Student: How can a small helical binder cover a surface where methionines, leucines and phenylalanines lie beside acidic side chains? Greasy groups favor burial, while charges are costly to take out of water. The target is calmodulin from Pezizomycotina, and the binder has 84 residues in two helices.

Target sequence: MTGQITTKELGTVMRSLGQNPSESELQDMINEVDADNNGTIDFPEFLTMMARKMKDTDSEEEIMEAFKVFDRDNNGFISAAELRHVMTSIGEKLTDDEVDEMIREADQDGDGRIDYNEFVQLMMQK

Starting binder: SNLELMLGSLDRFKRRVFRDFHREFNRIRRRFGRRFRRAGGDGREVARLEREYSREMRRLFRDFFLPFAIIQKFRDALLAMLAQ

This is the structural model for those sequences.
């Protein structure tokens, strides 16, 4: 049982992500991954497509929206505590070693937090 | 309901992403652990390996952070729609 997404549902989610696609753009997105040509997207297929497209993003707007997910206090920083908290929302956990490595690799000024500029550099540098 | 099915699919996808992340993280740690040990005290080789390690880990974190954030926003939107 996988669920299927309609243009209305997709539009609602896309607007929550800070985007404002037209109905035509929403239909194009559905058509891109609608292998059955039934006018809906198998949701796991859509998630796979979105994840793939996001790996190569050059869009600073998408990166800003991602930063906001992790910066729960809206203070311009992602702490180790915030990173751990966001990652446990679905019952899965990063190990302490994994969290520490994420912070270490992104935290260029060594203050134990990730600011927006450090996050952008991590996402934009290949 | 369809929204509940979508939330279930989203949660299963998140678990797969975490599993793949853990697997790749550990693969990088083991591979570079052996390479660092082989390099020993060769400072030039160690510096080179450190740069390669950082590049590999940054790629892994980039590949994980951005899709995960989008998935979280999807989940929040679906939950909000379900509560209505």
């Amino acid at each position: 049982m996988t669920g299927q997404i309609t243009t209305k549902e997709l539009g609602t989610v896309m607007r929550s992500l800070g985007q404002n696609p037209s109905e035509s753009e929403l239909q194009d997105m559905i058509n891109e991954v609608d292998a059955d040509n039934n006018g809906t997207i198998d949701f796991p297929e859509f998630l796979t497509m979105m994840a793939r497209k996001m790996k190569d993003t050059d869009s600073e707007e998408e990166i800003m929206e991602a930063f906001k997910v992790f910066d729960r206090d809206n203070n311009g920083f992602i702490s180790a505590a915030e990173l751990r908290h966001v990652m446990t929302s679905i019952g899965e956990k990063l190990t302490d070693d994994e969290v520490d490595e994420m912070i270490r690799e992104a935290d260029q000024d060594g203050d134990g937090r990730i600011d927006y500029n450090e996050f952008v550099q991590l996402m934009m540098q290949k | 309901s369809n929204l509940e099915l979508m939330l279930g699919s989203l949660d299963r996808f998140k678990r797969r992403v975490f599993r793949d992340f853990h697997r790749e993280f550990n693969r990088i740690r083991r591979r570079f652990g052996r390479r660092f040990r082989r390099a020993g005290g060769d400072g030039r080789e160690v510096a080179r390996l450190e740069r390669e390690y950082s590049r590999e880990m940054r790629r892994l974190f980039r590949d994980f952070f951005l899709p995960f954030a989008i998935i979280q926003k999807f989940r929040d939107a679906l939950l909000a729609m379900l509560a209505q």

Tutor: We can compare each binder mutant with the working design, the best one up to that point. All structures and outcomes here are computed rather than measured, so every verdict on binding is a prediction.

Student: What happens with F61R, F65L, I70L and D76G?

Tutor: This mutant comes out far behind in the prediction. On the starting binder's second helix, Phe61 rests against target Met102, Phe65 among target Phe70, Leu83 and Phe119, and Ile70 against target Met54. Binder Asp76 has no regular partner. The mutant cannot be placed reliably, so I can only infer that a charge at 61 may suit its partly greasy site poorly.

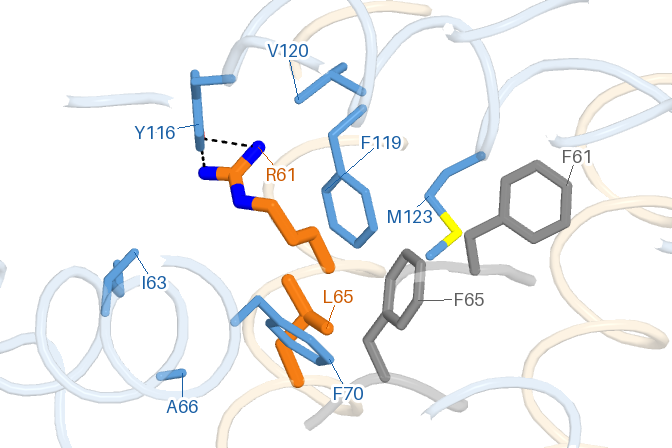
Binder mutations F65L and F61R are shown near target Phe70, Phe119 and Met123, with old side chains gray, new ones orange and target residues blue. The close-ups each come from a single predicted structure, whose polar contacts are dashed; some don't hold up in repeat predictions, and the text doesn't count them.

Student: How about L10I with L66A?

Tutor: The prediction puts it behind the start. Binder Leu10, on the first helix, originally meets target Phe43 and Leu47, while Leu66 meets target Met54 and Met123. Alanine shortens the reach and isoleucine moves a branch, but without a dependable model of the complex, neither can be singled out.

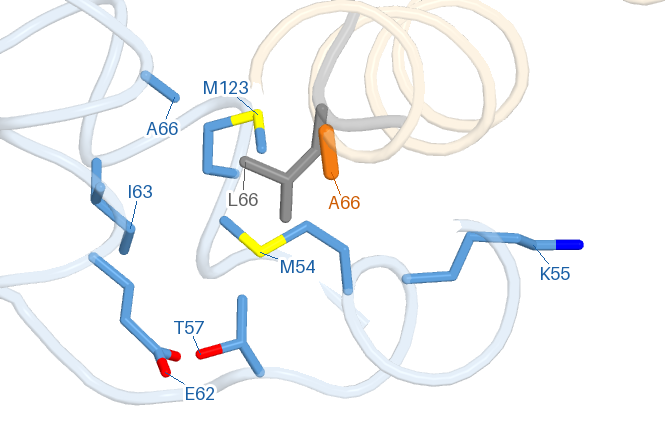
Binder mutation L66A is shown with target Met54, Lys55 and Met123.

Student: And F65L, L66K, I70T and Q72N?

Tutor: It also comes out behind, with its placement uncertain. Binder positions 66 and 70 both covered target Met54, and making both polar plausibly weakens that cover. Binder Phe65 also gives up its ring, and Asn72 may be too short for the hydrogen bond that glutamine made to target Ser89.

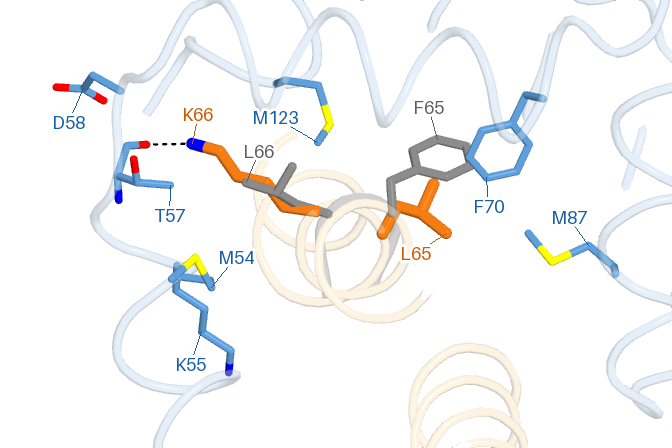
Binder mutations L66K and F65L appear with target Met54, Phe70 and Met123.

Student: What do R15T, F18M, R62E and K73I do?

Tutor: They land far behind in the prediction, so the start remains the working design. There, binder Arg15 only grazes the target, Phe18 lies on target Met87, Arg62 hydrogen-bonds to the backbone of target Gln125, and Lys73 pairs with target Glu65. Removing three positive charges and adding a negative one could be costly against an acidic protein, though no trustworthy pose shows the new contacts.

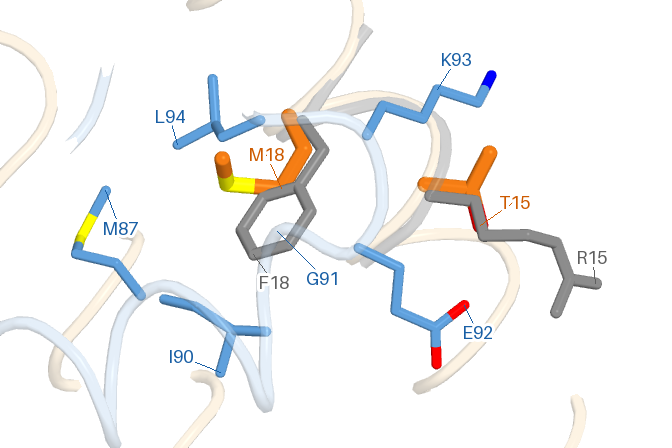
Binder mutations F18M and R15T are drawn near target Met87, Ile90 and Glu92.

Student: What about S9D and I70F?

Tutor: This pair comes out far ahead in the prediction and becomes the working design. Binder Ser9 hydrogen-bonded to the backbone of target Thr2, whereas Asp9 bonds to that of target Gly3 and also touches target Phe43. Binder Phe70 keeps isoleucine's contact with target Met54 and adds Met50. A carboxylate suits backbone amides, and an aromatic ring suits methionines, so either mutation could contribute.

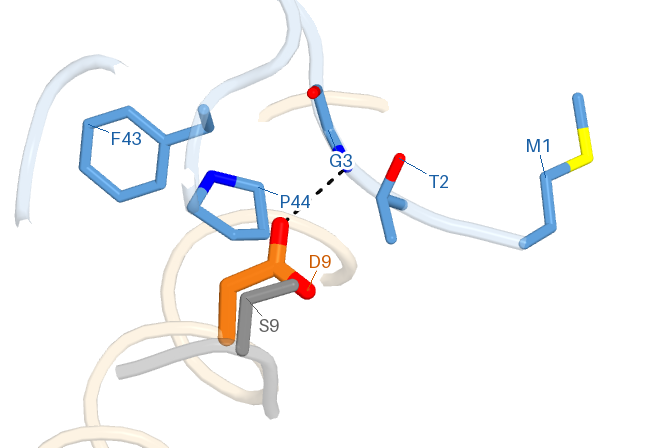
Binder mutation S9D is shown beside target Thr2, Gly3, Phe43 and Pro44.

Student: How do F61I, D63N, P67D and Q72V fare?

Tutor: They come out ahead in the prediction, and all four carry forward. Binder Asp67 forms a salt bridge with target Lys55, and replacing proline may also steady the helix. Asn63 touches that lysine as aspartate did. Binder Val72 keeps target Val69 and adds Ile90, while the smaller Ile61 retains target Met102 and Glu105 but loses Glu101 and Leu122. The gain belongs to the set.

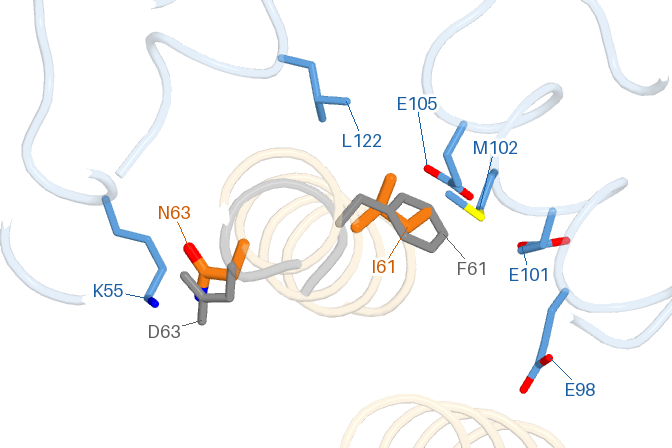
Binder mutations F61I and D63N appear with target Lys55, Met102 and Glu105.

Student: What follows from K14I and S54Y?

Tutor: The mutant falls behind in the prediction. Binder Lys14 made a salt bridge to target Glu92 and a hydrogen bond to the backbone of target Ile90, and isoleucine's side chain can make neither. Binder Ser54 hydrogen-bonded to target Glu105, which tyrosine merely brushes. Losing these polar links is a likely cause.

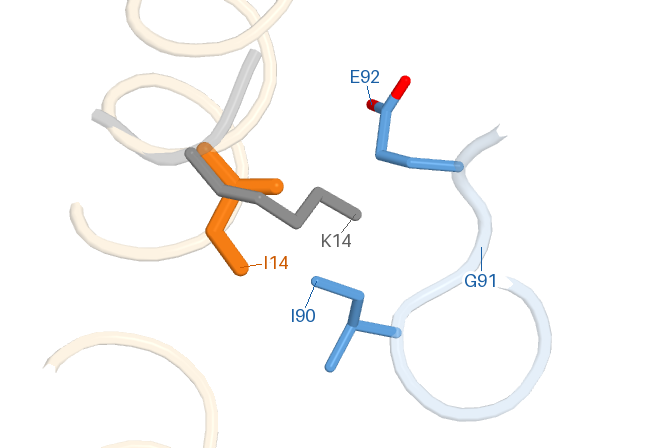
Binder mutation K14I is drawn with target Ile90, Gly91 and Glu92.

Student: And K14Y, R62M, L66A and D67S together?

Tutor: They come out far behind in the prediction. Binder Tyr14 and Ser67 forfeit the salt bridges to target Glu92 and Lys55. Binder Met62 touches target Ile63 and Met123 but lacks arginine's hydrogen bonds to the target backbone. Binder Ala66 no longer reaches target Lys55 or Met123. Several attachments go at once, so their separate costs are unknown.

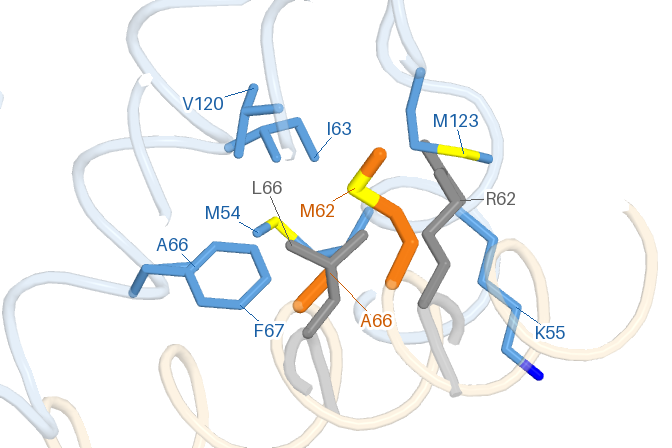
Binder mutations R62M and L66A are shown among target Lys55, Ile63 and Met123.

Student: What about R62L with F74I?

Tutor: The prediction is about level, and the working design stays. Binder Leu62 loses the backbone hydrogen bonds but lies against target Phe67 and Met123. Binder Ile74 keeps only target Leu17 and Leu47 from the ring's broader patch. Elsewhere, binder Arg58 gains a salt bridge to target Glu105, which may offset the losses.

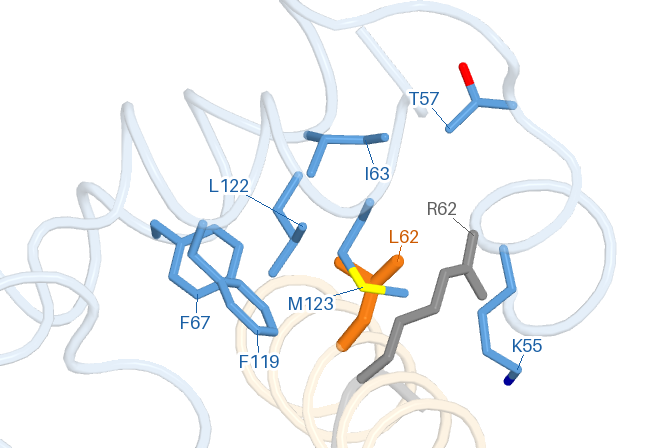
Binder mutation R62L appears near target Lys55, Phe67 and Met123.

Student: How does the mutant with L5R, D9E, K14R and S54H compare?

Tutor: It roughly ties in the prediction and is not kept. Binder Arg14 preserves the salt bridge to target Glu92, and His54 the hydrogen bond to target Glu105, suggesting that similar chemistry can substitute there. Binder Arg5 only skims target Met1 and Thr2, where leucine rested, and binder Glu9 loses the bond to target Gly3.

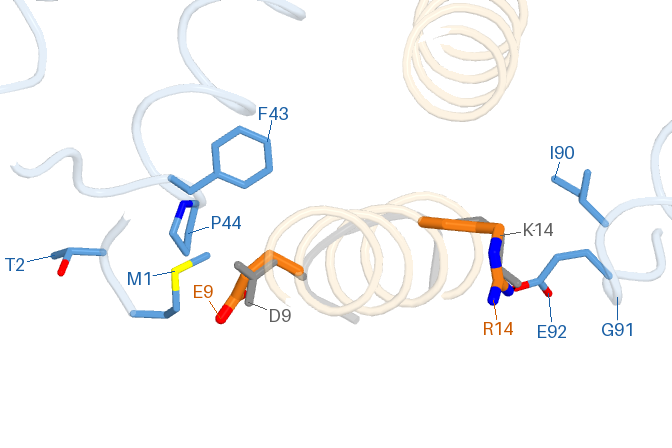
Binder mutations D9E and K14R are shown with target Phe43, Pro44, Ile90 and Glu92.

Student: And D9E, F25H, F68V and F74V?

Tutor: Again the prediction hardly changes, and the working design stands. Binder Glu9 lacks the bond to target Gly3, while His25 hydrogen-bonds to target Glu101, which phenylalanine only lay against. The valines cover less than the rings did, but binder Val68 still meets target Phe70 and Met87, and Val74 meets target Val13 and Leu17. Neither ring seems essential in this combination.

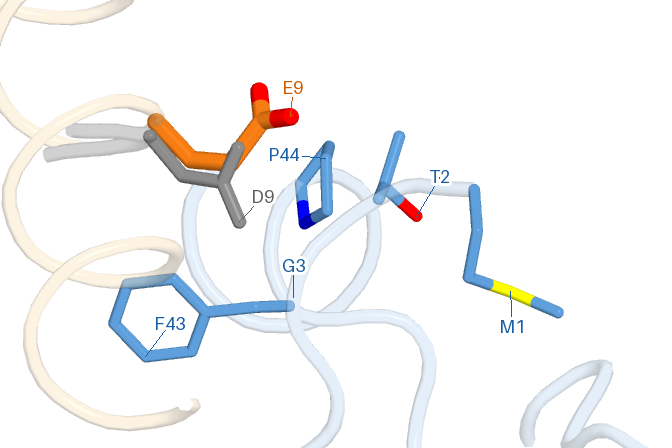
Binder mutation D9E is drawn beside target Thr2, Gly3 and Pro44.

Student: What happens with L5N, L66H, F68V and K73I?

Tutor: This mutant comes out ahead in the prediction and is the new working design. Binder Lys73 had only glancing contacts in the previous one, whereas Ile73 settles against target Ser16, Leu17, Glu65 and Val69. A branched hydrocarbon plausibly fits there better, although no mutant isolates it. Binder His66 keeps leucine's partners, target Lys55 and Met123. Binder Val68 retains target Phe70 and Met87, and Asn5 retains target Met1.

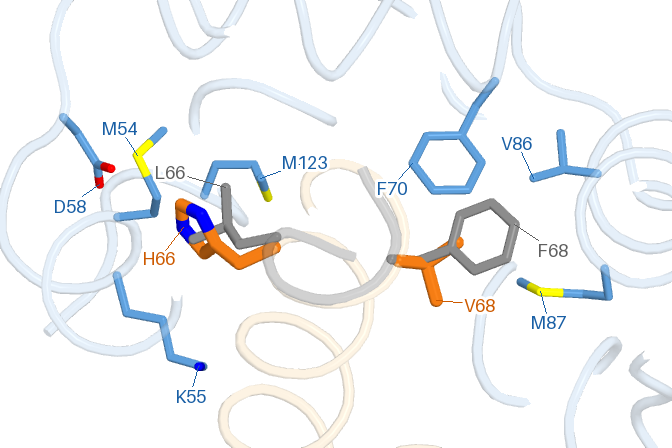
Binder mutations F68V and L66H appear with target Lys55, Phe70, Met87 and Met123.

Student: What of N2H, R15E, F25I and D67S?

Tutor: They come out behind in the prediction. Binder His2 adds a hydrogen bond to target Glu9, but Ser67 loses the salt bridge to target Lys55, and Ile25 loses contact with target Asp97. Binder Glu15, like the arginine, scarcely reaches target Glu92. Both mutants carrying D67S have trailed, which suggests that the bridge matters without proving it.

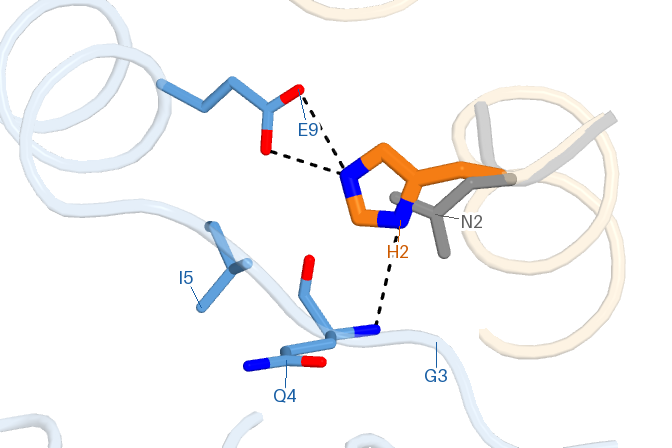
Binder mutation N2H is shown near target Gly3, Gln4 and Glu9.

Student: How about N2R, L3P, F64N and M81E?

Tutor: The prediction places this mutant far behind, and the binder shifts on the target. Binder Phe64 sat among target Met87, Leu94 and Met102, whereas Asn64 has no lasting contact. Binder Arg2 loses the bond to target Gln4, and Glu81 meets target Met1 instead of Glu9 and Thr12. Emptying a greasy site is one plausible cause, and proline at the peripheral position 3 may also disturb the first helix.

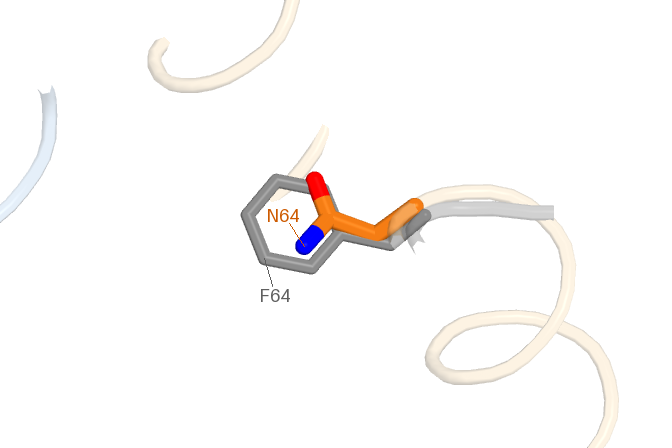
Binder mutation F64N is shown with the old binder laid onto the new pose and no target residue close enough to draw.

Student: What do M6F, R58L, R59H and I61K give?

Tutor: A mutant that comes out behind in the prediction. Binder Leu58 loses arginine's hydrogen bonds to target Glu105 and Gln125. Binder Lys61 finds backbone partners but brings a charge beside target Met102 and Leu122, perhaps a poor trade for isoleucine. Binder Phe6 keeps most of methionine's contacts, and position 59 was hardly engaged before.

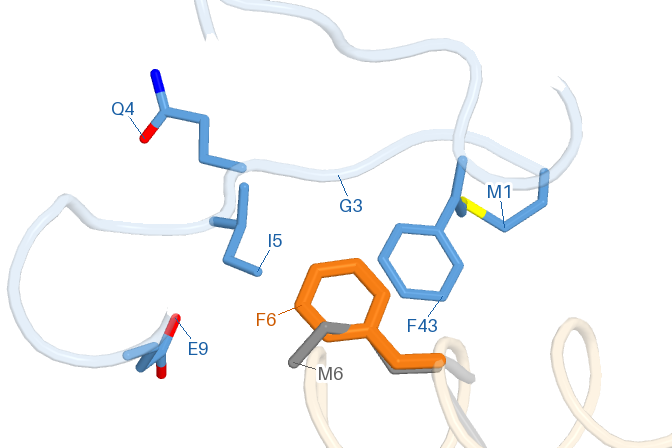
Binder mutation M6F appears with target Gln4, Ile5 and Phe43.

Student: And N5L with F70L?

Tutor: These come out about even in the prediction and are not carried forward. Binder Leu70 holds target Leu17, Met50 and Ala51 but releases Leu47 and Met54. Binder His66 picks up that methionine, and Leu5 adds target Thr2, so other contacts may make up for the missing ring.

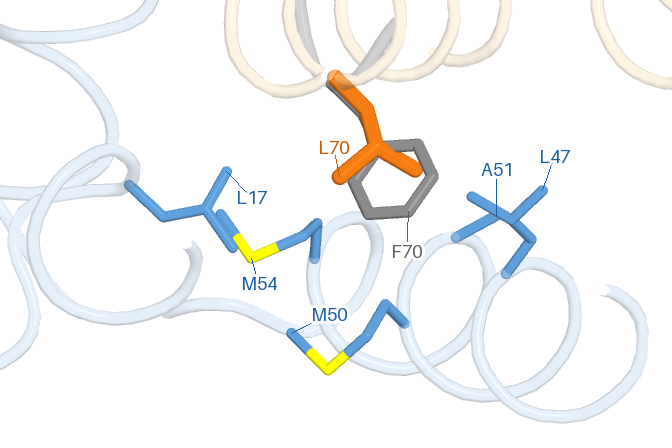
Binder mutation F70L is drawn among target Leu17, Leu47, Met50, Ala51 and Met54.

Student: Where do N2S, F65L, H66L and F74V stand?

Tutor: About level in the prediction, leaving the working design unchanged. Binder Leu65 fills less of the pocket than phenylalanine but keeps target Phe70, Met102 and Met123, while Val74 only grazes its patch. Binder Leu66 adds target Met54, and Ser2 preserves the backbone bond to target Gln4. So F65L can be tolerated, despite appearing in earlier mutants that trailed.

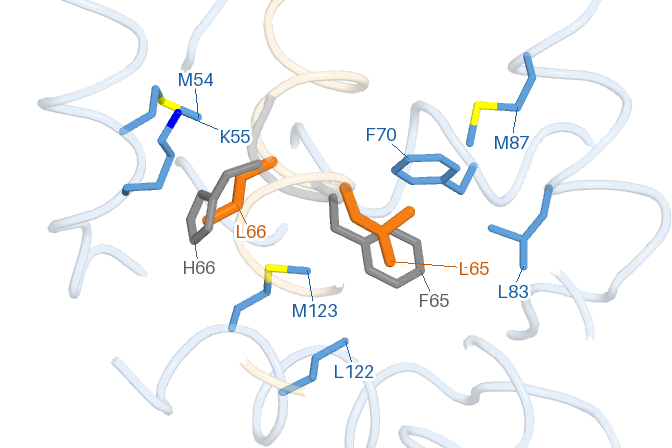
Binder mutations F65L and H66L are shown with target Met54, Phe70 and Met123.

Student: What about F21R and Y53R?

Tutor: The pair comes out behind in the prediction. Binder Arg21 forms a salt bridge with target Glu98, and Arg53 with target Glu101 and Glu105. However, phenylalanine's contact with target Leu94 disappears, and Arg53 sits near the like charge of target Arg104, where tyrosine offered a neutral hydrogen bond to Glu101. The new bridges apparently do not repay those costs.

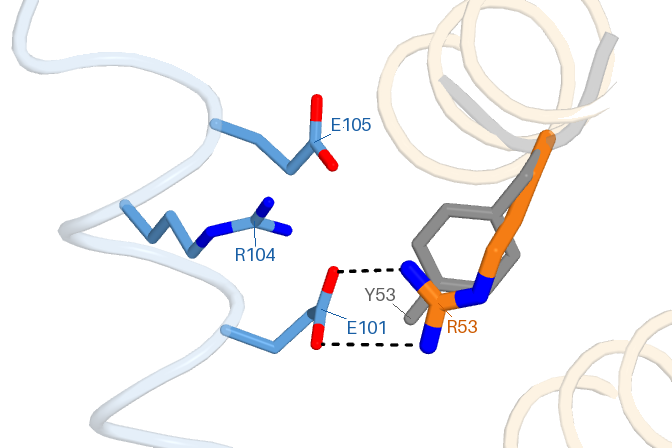
Binder mutation Y53R appears beside target Glu101, Arg104 and Glu105.

Student: And L10Q, F13I, H22F and F74M?

Tutor: That mutant comes out far behind in the prediction. Binder Gln10 largely lets go of target Leu47, Ile13 loses target Ala51, and Phe22 cannot make histidine's hydrogen bond to target Glu98. Binder Met74 still covers much of its patch. Since position 74 has tolerated other nonpolar residues, the first-helix mutations are the likelier cause.

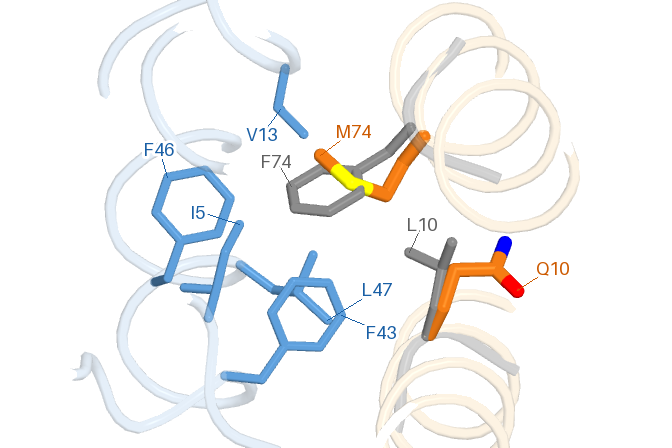
Binder mutations F74M and L10Q are drawn with target Val13, Phe43, Phe46 and Leu47.

Student: Which design is best overall?

Tutor: The one carrying L5N, S9D, F61I, D63N, L66H, P67D, F68V, I70F, Q72V and K73I. It comes out far ahead of the start in the prediction, with a confidently modeled interface.

Its sequence: SNLENMLGDLDRFKRRVFRDFHREFNRIRRRFGRRFRRAGGDGREVARLEREYSREMRRLIRNFFHDVAFIVIFRDALLAMLAQ

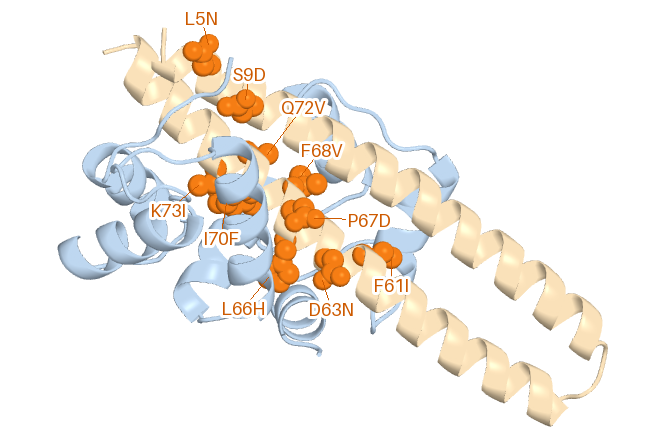
The whole final complex has the target in pale blue, the binder in pale orange and side chains that differ from the start as orange spheres.

Student: So what does this target want from a binder?

Tutor: The predictions favor a nonpolar face on the second helix: binder Ile61, Phe64 and Phe65 around target Met102, binder Phe70 against target Met50 and Met54, and binder Val72 and Ile73 by target Val69. Smaller nonpolar residues are tolerated at binder positions 65, 68, 70 and 74 in some combinations. On the first helix, the favored design keeps Leu10 and Phe13 on target Leu47, and Phe21 on target Leu94.

Around that face, the predictions favor well-placed polar groups: binder Asp9 at the backbone of target Gly3, a positive residue at 14 for target Glu92, Asp67 for target Lys55, and hydrogen-bond donors at 22, 53, 54 and 58 along the target's acidic helix. They tend to disfavor a positive charge at 61, a small polar residue at 64, alanine at 66, and salt bridges gained at the expense of packing. Because the mutations come in groups, each of these preferences remains an inference.